# Mutations at the interface of a minibinder and a nucleoside triphosphate pyrophosphatase

Target, a nucleoside triphosphate pyrophosphatase from Alphaproteobacteria: MTTHPAHSKKGNHPTLILASGSAARKAMLEQAGLDFSIHPASIDEALLSQQADTPEAKARLLAREKALHVSREFKDAPVIGSDQILCLGQEIFSKAKDTNDALAKLRRLSGRTHRLISAVAVARNGEVLWDYQDFADLSMRALDEDFLARYAERAGDALTSCVGGYQIEGAGAWLFDAVKGDFFTIMGMPLLALLGYLYEEHRIGP

Starting minibinder, 79 residues: MSADETRKLYIRAYAALYLGLNSRRGSREEGIRDAARRLKKIYDELSPEQREALIEAVRFLLRIFFNLDSDRIVRLILQ

Backbone model:
């Protein structure tokens, strides 16, 4: 019995590839017990996102393009691409440039409900095999300036490394009155759907 | 604790809560006990610092994602 078709050689390239540099996405796959390598996609996200009109379509497009791009570099390996977009209505928020920008964005979210849209795609040999997206709605507390100053001190690098300026699994826990949606979707991808697909279609699992 | 270690604890805690509380075979009370059992296994593996972080994660996750008071499950973990 030969090894799985997606394997080139044991020890050089695990069959599964994550096309993301996100520590959160890495941690989710690691805690699920998957063997994978990391090869972030090098694509022009701003340019590509112009091809889609809605936050949902932009997230789907970018997840697909990241997976496709990397899948052309690694023969027969399934590649996971992912993207997360924060929107307030139709306004899309990007990562903050610095602390002042992060605080300005948090003031915009203060007392309102925003949406995180997380898309995931699997591609192989330049072809998308599967994609999925989900969302969570997060109702942020009204934030006064004293609270924001204390939050900024505790949040540290999350202010600029995470869209929205928060990690829900850290200091971001203090920001919210209510959440509707899955924890993994907020962390950066709809993990349970992805794991189901990998098991059913690729026999990848515990 | 590093940010990576904290993140991993939250992932494990959420999975334990999700699997226990969303069991289709039991009552709500059986789900609570199953979630606590799963969390206890994690808790027993951890250092004192990590145990405190796990309990904080459980309290947060129960309030935010499950709309449940955490005191019952926390007592079961600590027993």
């Amino acid at each position: 019995m030969t090894t799985h078709p997606a394997h080139s050689k044991k020890g050089n390239h695990p069959t599964l590839i994550l096309a993301s540099g996100s520590a959160a996405r890495k941690a989710m796959l690691e805690q699920a017990g998957l063997d994978f390598s990391i090869h972030p996609a090098s694509i022009d996200e701003a340019l590509l996102s112009q091809q889609a009109d809605t936050p949902e379509a932009k997230a789907r497009l970018l997840a697909r393009e990241k997976a496709l791009h990397v899948s052309r570099e690694f023969k027969d390996a399934p590649v996971i691409g992912s993207d997360q977009i924060l929107c307030l209505g139709q306004e899309i928020f990007s990562k903050a440039k610095d602390t002042n920008d992060a605080l300005a964005k948090l003031r915009r979210l203060s007392g309102r409900t925003h949406r995180l849209i997380s898309a995931v795609a699997v591609a192989r040999n330049g072809e998308v095999l599967w994609d999925y997206q989900d969302f969570a709605d997060l109702s942020m507390r009204a934030l006064d300036e004293d609270f924001l100053a204390r939050y900024a001190e505790r949040a540290g690098d999350a202010l600029t490394s995470c869209v929205g300026g928060y990690q829900i699994e850290g200091a971001g826990a203090w920001l919210f009155d209510a959440v509707k949606g899955d924890f993994f979707t907020i962390m950066g991808m709809p993990l349970l759907a992805l794991l189901g697909y990998l098991y059913e279609e690729h026999r990848i699992g515990p | 604790m590093s940010a990576d270690e904290t993140r991993k604890l939250y992932i494990r805690a959420y999975a334990a809560l999700y699997l226990g509380l969303n069991s289709r075979r039991g009552s709500r009370e059986e789900g609570i006990r199953d979630a606590a059992r799963r969390l206890k296994k994690i808790y027993d593996e951890l250092s004192p610092e990590q145990r405190e972080a796990l309990i904080e994660a459980v309290r947060f996750l129960l309030r935010i994602f499950f709309n449940l008071d955490s005191d019952r499950i926390v007592r079961l973990i600590l027993q």

The site was a largely nonpolar surface with charged edges. Binder helix 1 lay across target A23, A24, A27, M28, Q31, F183, F184 and M187, while helix 3 covered target I168, A173, V179, F183 and I186. None of these binders was made or assayed, and all structures and outcomes were computed.

Each step mutated the baseline, meaning the best design up to that point. Mutated positions are the binder's, and the residues they contact are the target's.

## 1. K8V and I11V

In helix 1, K8 formed a salt bridge with target E30 and touched Q31, while I11 packed against A27, M28, Q31, F184 and M187. Put simply, the pair was predicted to make the binder stick less tightly, and it was discarded. V8 touched A23 and A27, and V11 kept only A27, M28 and M187. The shorter V11 may have underfilled its nonpolar patch, although its effect was not separated from that of K8V.

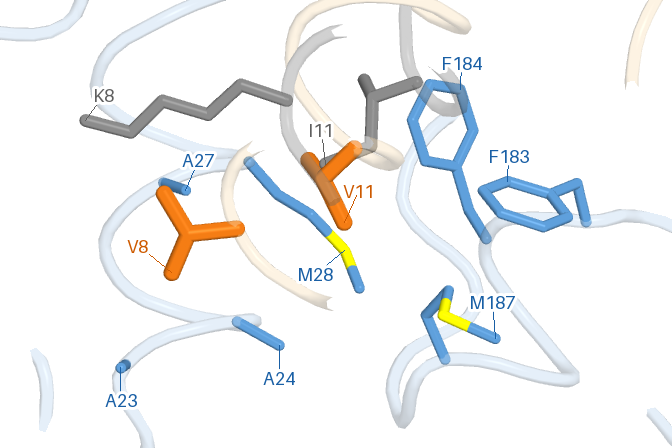
K8V and I11V near target A27, M28 and M187, with old side chains in gray, new ones in orange and target residues in blue. Each close-up shows one of several predicted models, with close polar atoms joined by dashes; a bond that most other predictions lack is treated as absent in the text.

## 2. A15F

A15, in helix 1, had no stable contact with the target. The A15F variant was predicted to associate more readily and became the baseline. F15 packed against target Q31, A32, F184 and L191, suggesting that the ring filled a mostly hydrophobic space beyond alanine's reach. The gain came even though binder K8 lost its salt bridge to target E30.

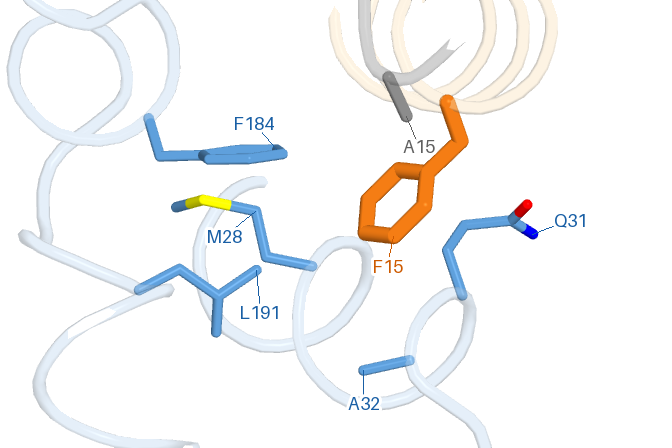
A15F with target Q31, A32, F184 and L191.

## 3. A3V and F60I

A3, early in helix 1, made a backbone hydrogen bond to target Q167, and F60 in helix 3 packed against I168 and A173. The mutations tightened the modelled hold on the target, and both were carried forward. V3 kept the hydrogen bond and added packing on A158 and Q167. I60 retained A173, while binder I64 took up contact with I168. Added nonpolar contact or a better fit of helix 3 could explain the gain.

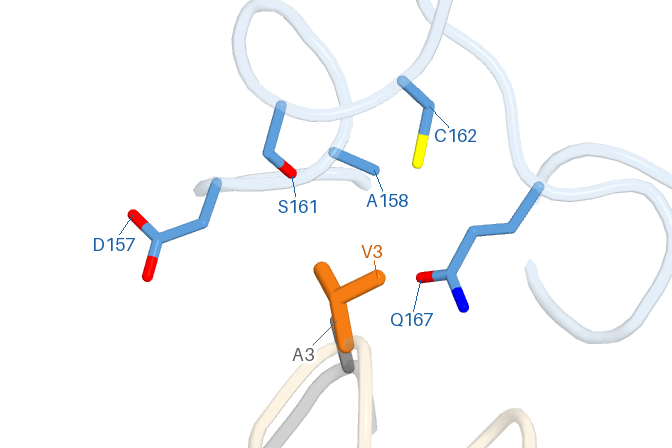
A3V with target D157, A158 and Q167.

## 4. F15L and R63Q

F15 rested on target Q31, A32, F184 and L191, whereas R63 in helix 3 only grazed A173. Predicted engagement faded sharply, and the baseline was kept. L15 reached only F184, Q63 made no lasting contact, and binder V3 came away from target A158 and Q167. Because R63 had touched so little, loss of the aromatic ring was the likelier cause.

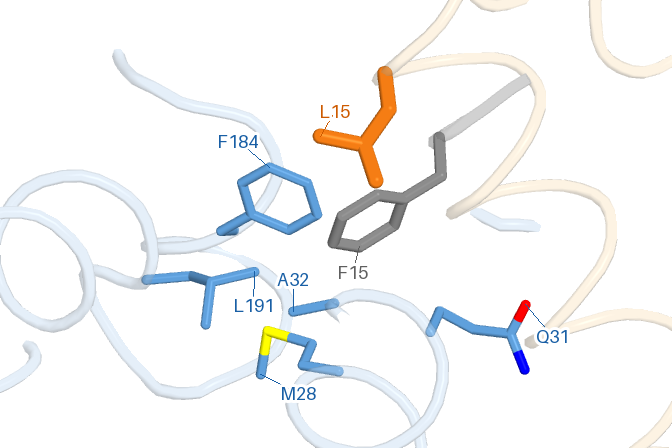
F15L with target Q31, A32, F184 and L191.

## 5. Y18W and E56Y

Y18 in helix 1 brushed target L192, and E56 in helix 3 formed a salt bridge with R154. Together, the mutations were predicted to make the binder stick less tightly, so neither was kept. W18 packed on L192 and Y56 on G170. These aromatic contacts may have been too small a return for the lost charge pair.

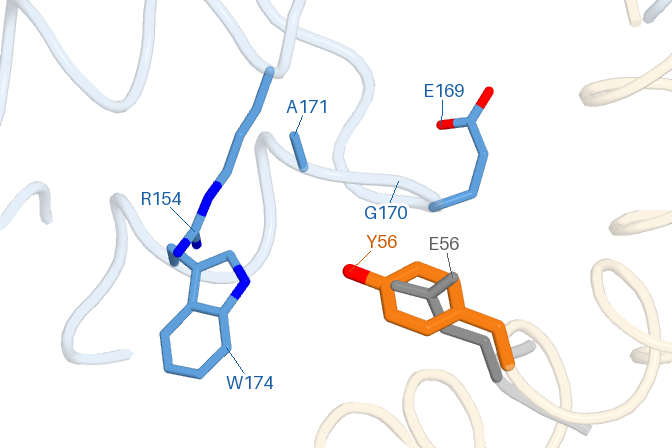
E56Y with target R154 and G170.

## 6. V3Y

V3 packed against target A158 and Q167, and its backbone hydrogen-bonded to Q167. The V3Y variant was expected to associate about as readily as the baseline, which stayed in place. Y3 packed on C162 and Q167 without that hydrogen bond, while binder R7 gained one to the backbone of target M187. This end of the helix apparently tolerated more than one arrangement.

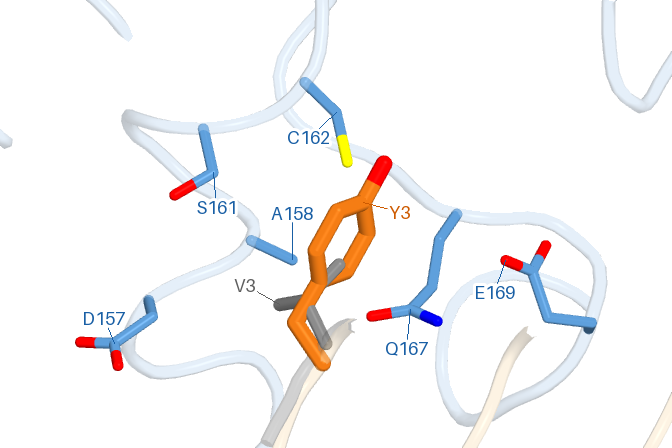
V3Y with target A158, C162 and Q167.

## 7. R7I and F65L

R7 in helix 1 packed on target E169 and M187 and formed a salt bridge with E169. F65 in helix 3 lay against V179, F183 and I186. The pair left the computed hold much looser and was dropped. I7 touched A23, A24 and E169 but not M187, L65 lost I186, and binder V3 lost its contacts. Poorer packing under either helix could have been responsible.

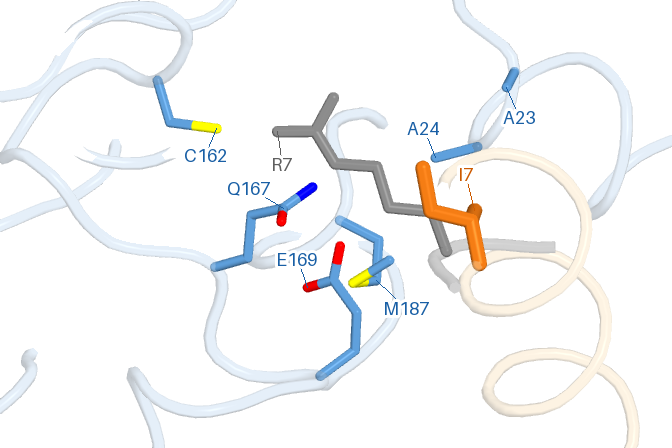
R7I with target A23, A24, E169 and M187.

## 8. R7Y

R7, which paired with target E169 and lay on M187, was next mutated alone. Predicted engagement faded, and the baseline was retained. Y7 packed against A24, E169 and M187 with no salt bridge, and binder V3 lost both its A158 contact and its hydrogen bond to Q167. The rigid ring may have fitted poorly where a flexible chain had lain, so charge was not necessarily the cause.

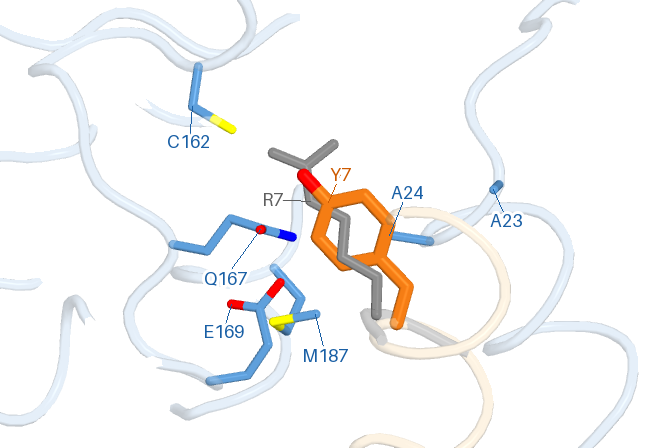
R7Y with target A24, E169 and M187.

## 9. Y10F and I11K

In helix 1, Y10 packed on target E169 and hydrogen-bonded to its backbone, while I11 sat among A24, A27, M28, F183 and M187. This variant was predicted to stick far less tightly and was set aside. It could not be placed reliably on the target, so its contacts were unknown. Y10F removed only a hydroxyl group, whereas I11K put a charge into a hydrophobic patch, making the latter the more plausible cause.

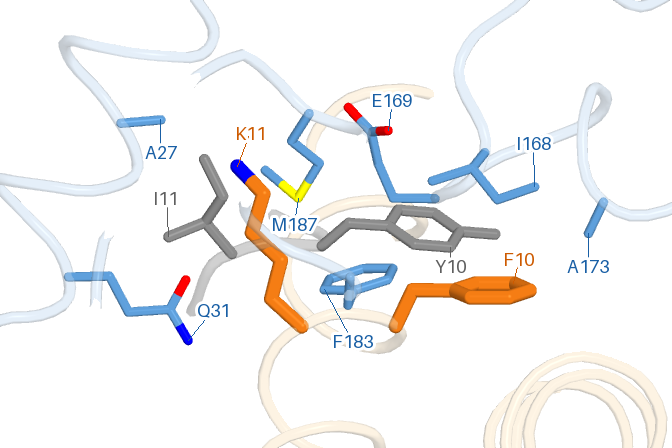
Y10F and I11K with target A27, E169, F183 and M187.

## 10. F15H

F15 filled the space between target Q31, A32, F184 and L191. The F15H variant was computed to associate much less readily than the baseline and was not kept. H15 made only a glancing contact with F184, and binder V3 again left A158 and Q167. A ring alone seemed insufficient, probably because histidine is too small and polar for this space.

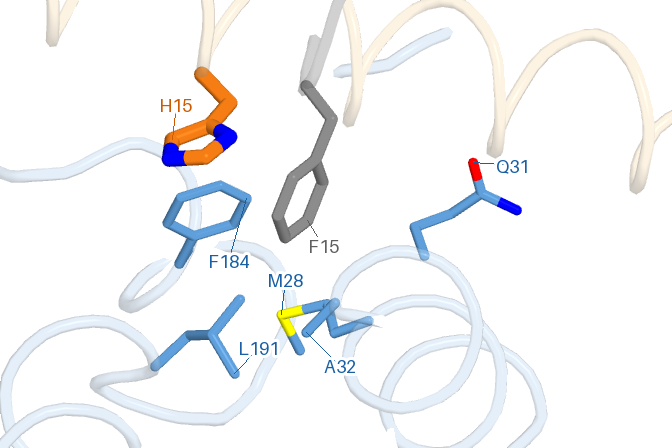
F15H with target Q31, A32, F184 and L191.

## 11. Y14N and I64W

Y14 in helix 1 packed on target F183 and F184, and I64 in helix 3 on I168, A173 and V179. The mutations loosened the predicted hold, and the baseline stood. N14 still touched both phenylalanines, while W64 kept V179 but turned toward D177 and A178. Asparagine may have covered the rings less well, or tryptophan may have been too bulky for the space beside I168.

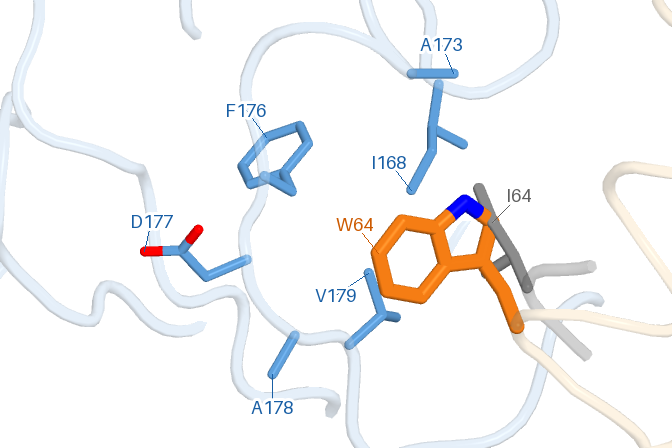
I64W with target I168, D177, A178 and V179.

## 12. F65K

F65 covered target V179, F183 and I186. Modelled engagement fell steeply with F65K, which was discarded. No dependable bound arrangement emerged for the variant. Lysine probably could not replace the ring's packing, and burying its charge against these nonpolar side chains would have been costly.

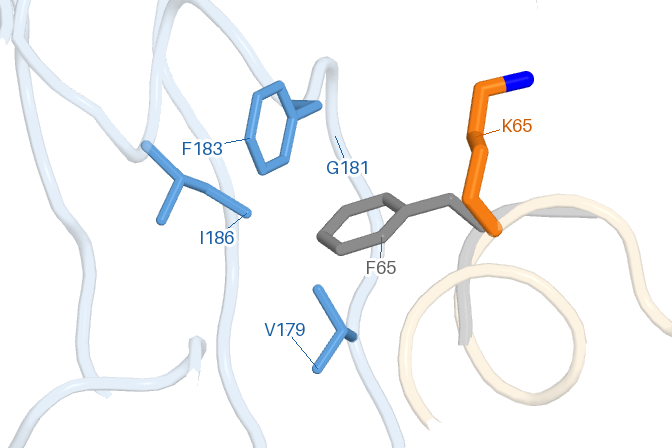
F65K, laid onto the baseline's pose, with target V179, F183 and I186.

## 13. I11L

I11 was surrounded by target A24, A27, M28, F183 and M187. I11L was predicted to make the binder stick far less tightly, and isoleucine was retained. L11 kept most of these neighbours, exchanging A24 for F184, while binder V3 lost A158 and Q167. The local contacts did not readily explain so large a drop. Since the two residues are isomers, the position may have depended on exact side-chain shape.

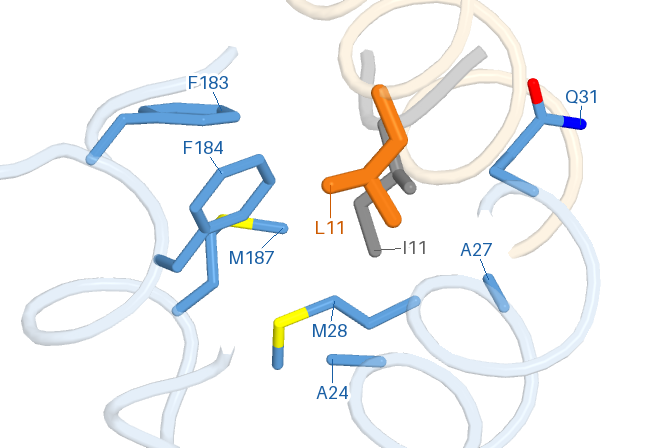
I11L with target A24, M28, F183, F184 and M187.

## 14. R12Y and L61I

R12 in helix 1 lay against target Q31, and L61 in helix 3 against F183. The variant was expected to associate far less readily, so the baseline was unchanged. Y12 still touched Q31, but I61 had no consistent contact, and binder Y10 lost its hydrogen bond to the target E169 backbone. Uncovering part of F183 was a plausible cause, although L61I was not examined alone.

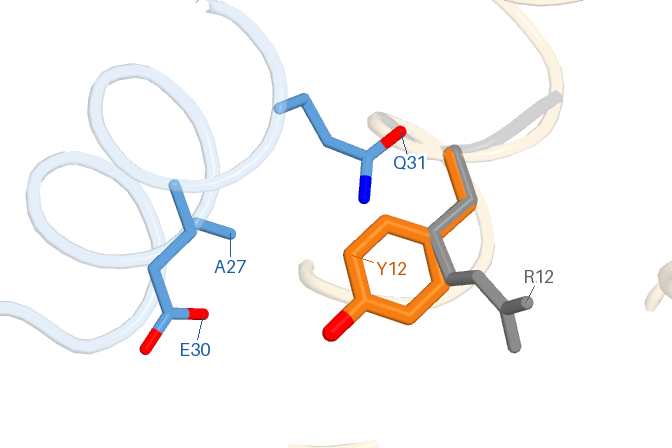
R12Y with target A27, E30 and Q31.

## 15. R7E and Y10A

R7 formed a salt bridge with target E169 and packed on M187, while Y10 packed on E169 and hydrogen-bonded to its backbone. The pair tightened the predicted hold and became the baseline. E7 packed against A24 and M187, and A10 still touched E169. Binder T6 gained contact with target Q167, and binder I60 with E169.

The polar contacts did not explain this result, as both bonds disappeared and E7 sat near the like charge of E169. Smaller side chains may have let the helices settle better, but neither mutation could be credited individually.

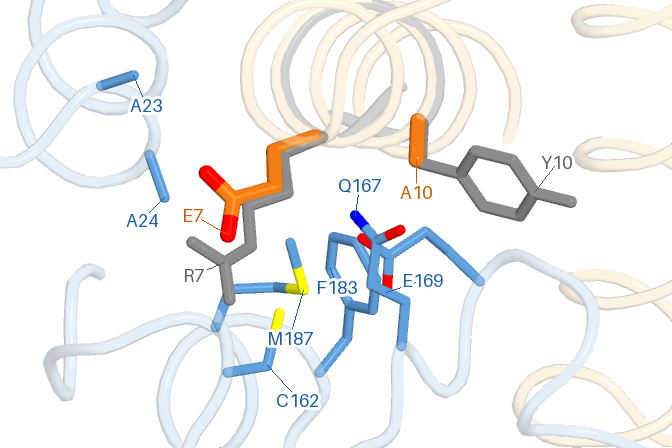
R7E and Y10A with target A24, E169 and M187.

## 16. A10V and F15S

A10 touched target E169, and F15 packed on Q31, A32, F184 and L191. Computed engagement weakened greatly, and both mutations were dropped. V10 added contact with F183, but S15 only skimmed Q31, and binder T6 lost Q167. In line with the other replacements of F15, emptying its hydrophobic space probably dominated.

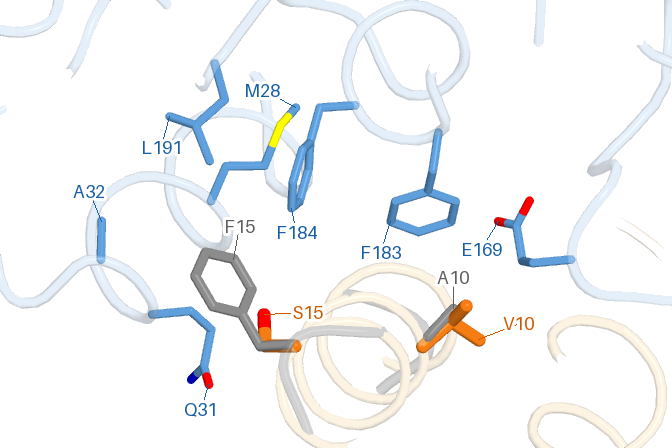
A10V and F15S with target Q31, E169, F183, F184 and L191.

## 17. S47N and I64T

S47 lay in a binder loop with no persistent target contact, and I64 packed on target I168 and V179. The variant was predicted to stick about as tightly as before and was not adopted. N47 likewise made no stable contact, and T64 kept only V179. The I168 contact appeared dispensable, perhaps because threonine preserved isoleucine's branched shape against V179.

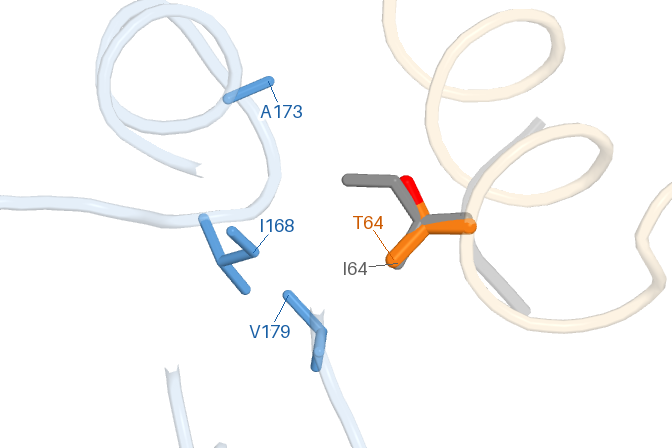
I64T with target I168, A173 and V179.

## 18. T6R and I64T

T6 in helix 1 touched target Q167, and I64 lay on I168 and V179. The mutations left the modelled hold essentially as it was, and the baseline was kept. R6 packed on Q167 and E169 without forming a salt bridge, T64 again retained only V179, and binder E56 gained contact with target G170. Both positions seemed tolerant of these substitutions.

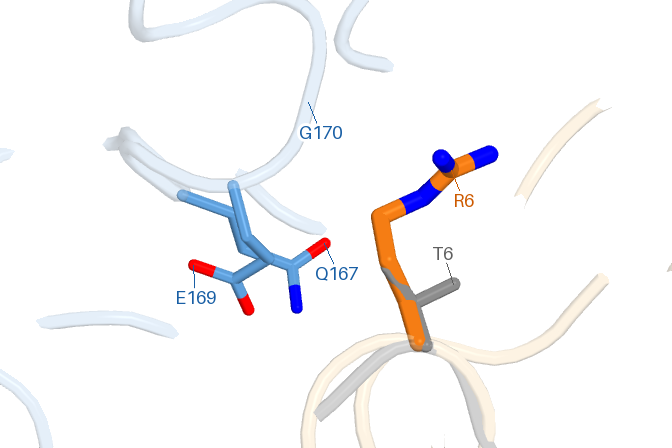
T6R with target Q167, E169 and G170.

## Final design and the requirements of the site

The best design came from step 15 and carried A3V, R7E, Y10A, A15F and F60I. It was predicted to bind far better than the starting design, with a confidently modelled interface.

Final binder: MSVDETEKLAIRAYFALYLGLNSRRGSREEGIRDAARRLKKIYDELSPEQREALIEAVRILLRIFFNLDSDRIVRLILQ

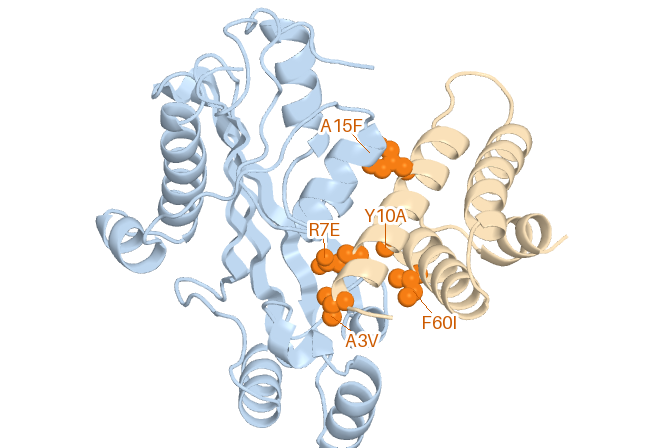
The final complex, with the target in pale blue, the binder in pale orange and side chains differing from the start as orange spheres.

The predictions favored closely fitted hydrophobic side chains at the centre of the interface. In helix 1, these were phenylalanine at 15, against target Q31, A32, F184 and L191, and isoleucine at 11, against A24, A27, M28, F183 and M187. In helix 3, a large nonpolar residue was favored at 65, over target V179, F183 and I186. Binder Y14 and L61 also covered F183, although the evidence for keeping them came only from paired mutations.

The edges were more permissive in the models. Position 3 accepted valine or tyrosine, position 6 threonine or arginine, and position 64 isoleucine or threonine. V3 with I60, and E7 with A10, were favored as pairs, and the salt bridges to target E30 and E169 were not essential. The predictions argued against smaller or polar residues at 15, lysine on the nonpolar patches, tyrosine at 7, and even the exchange of isoleucine for leucine at 11.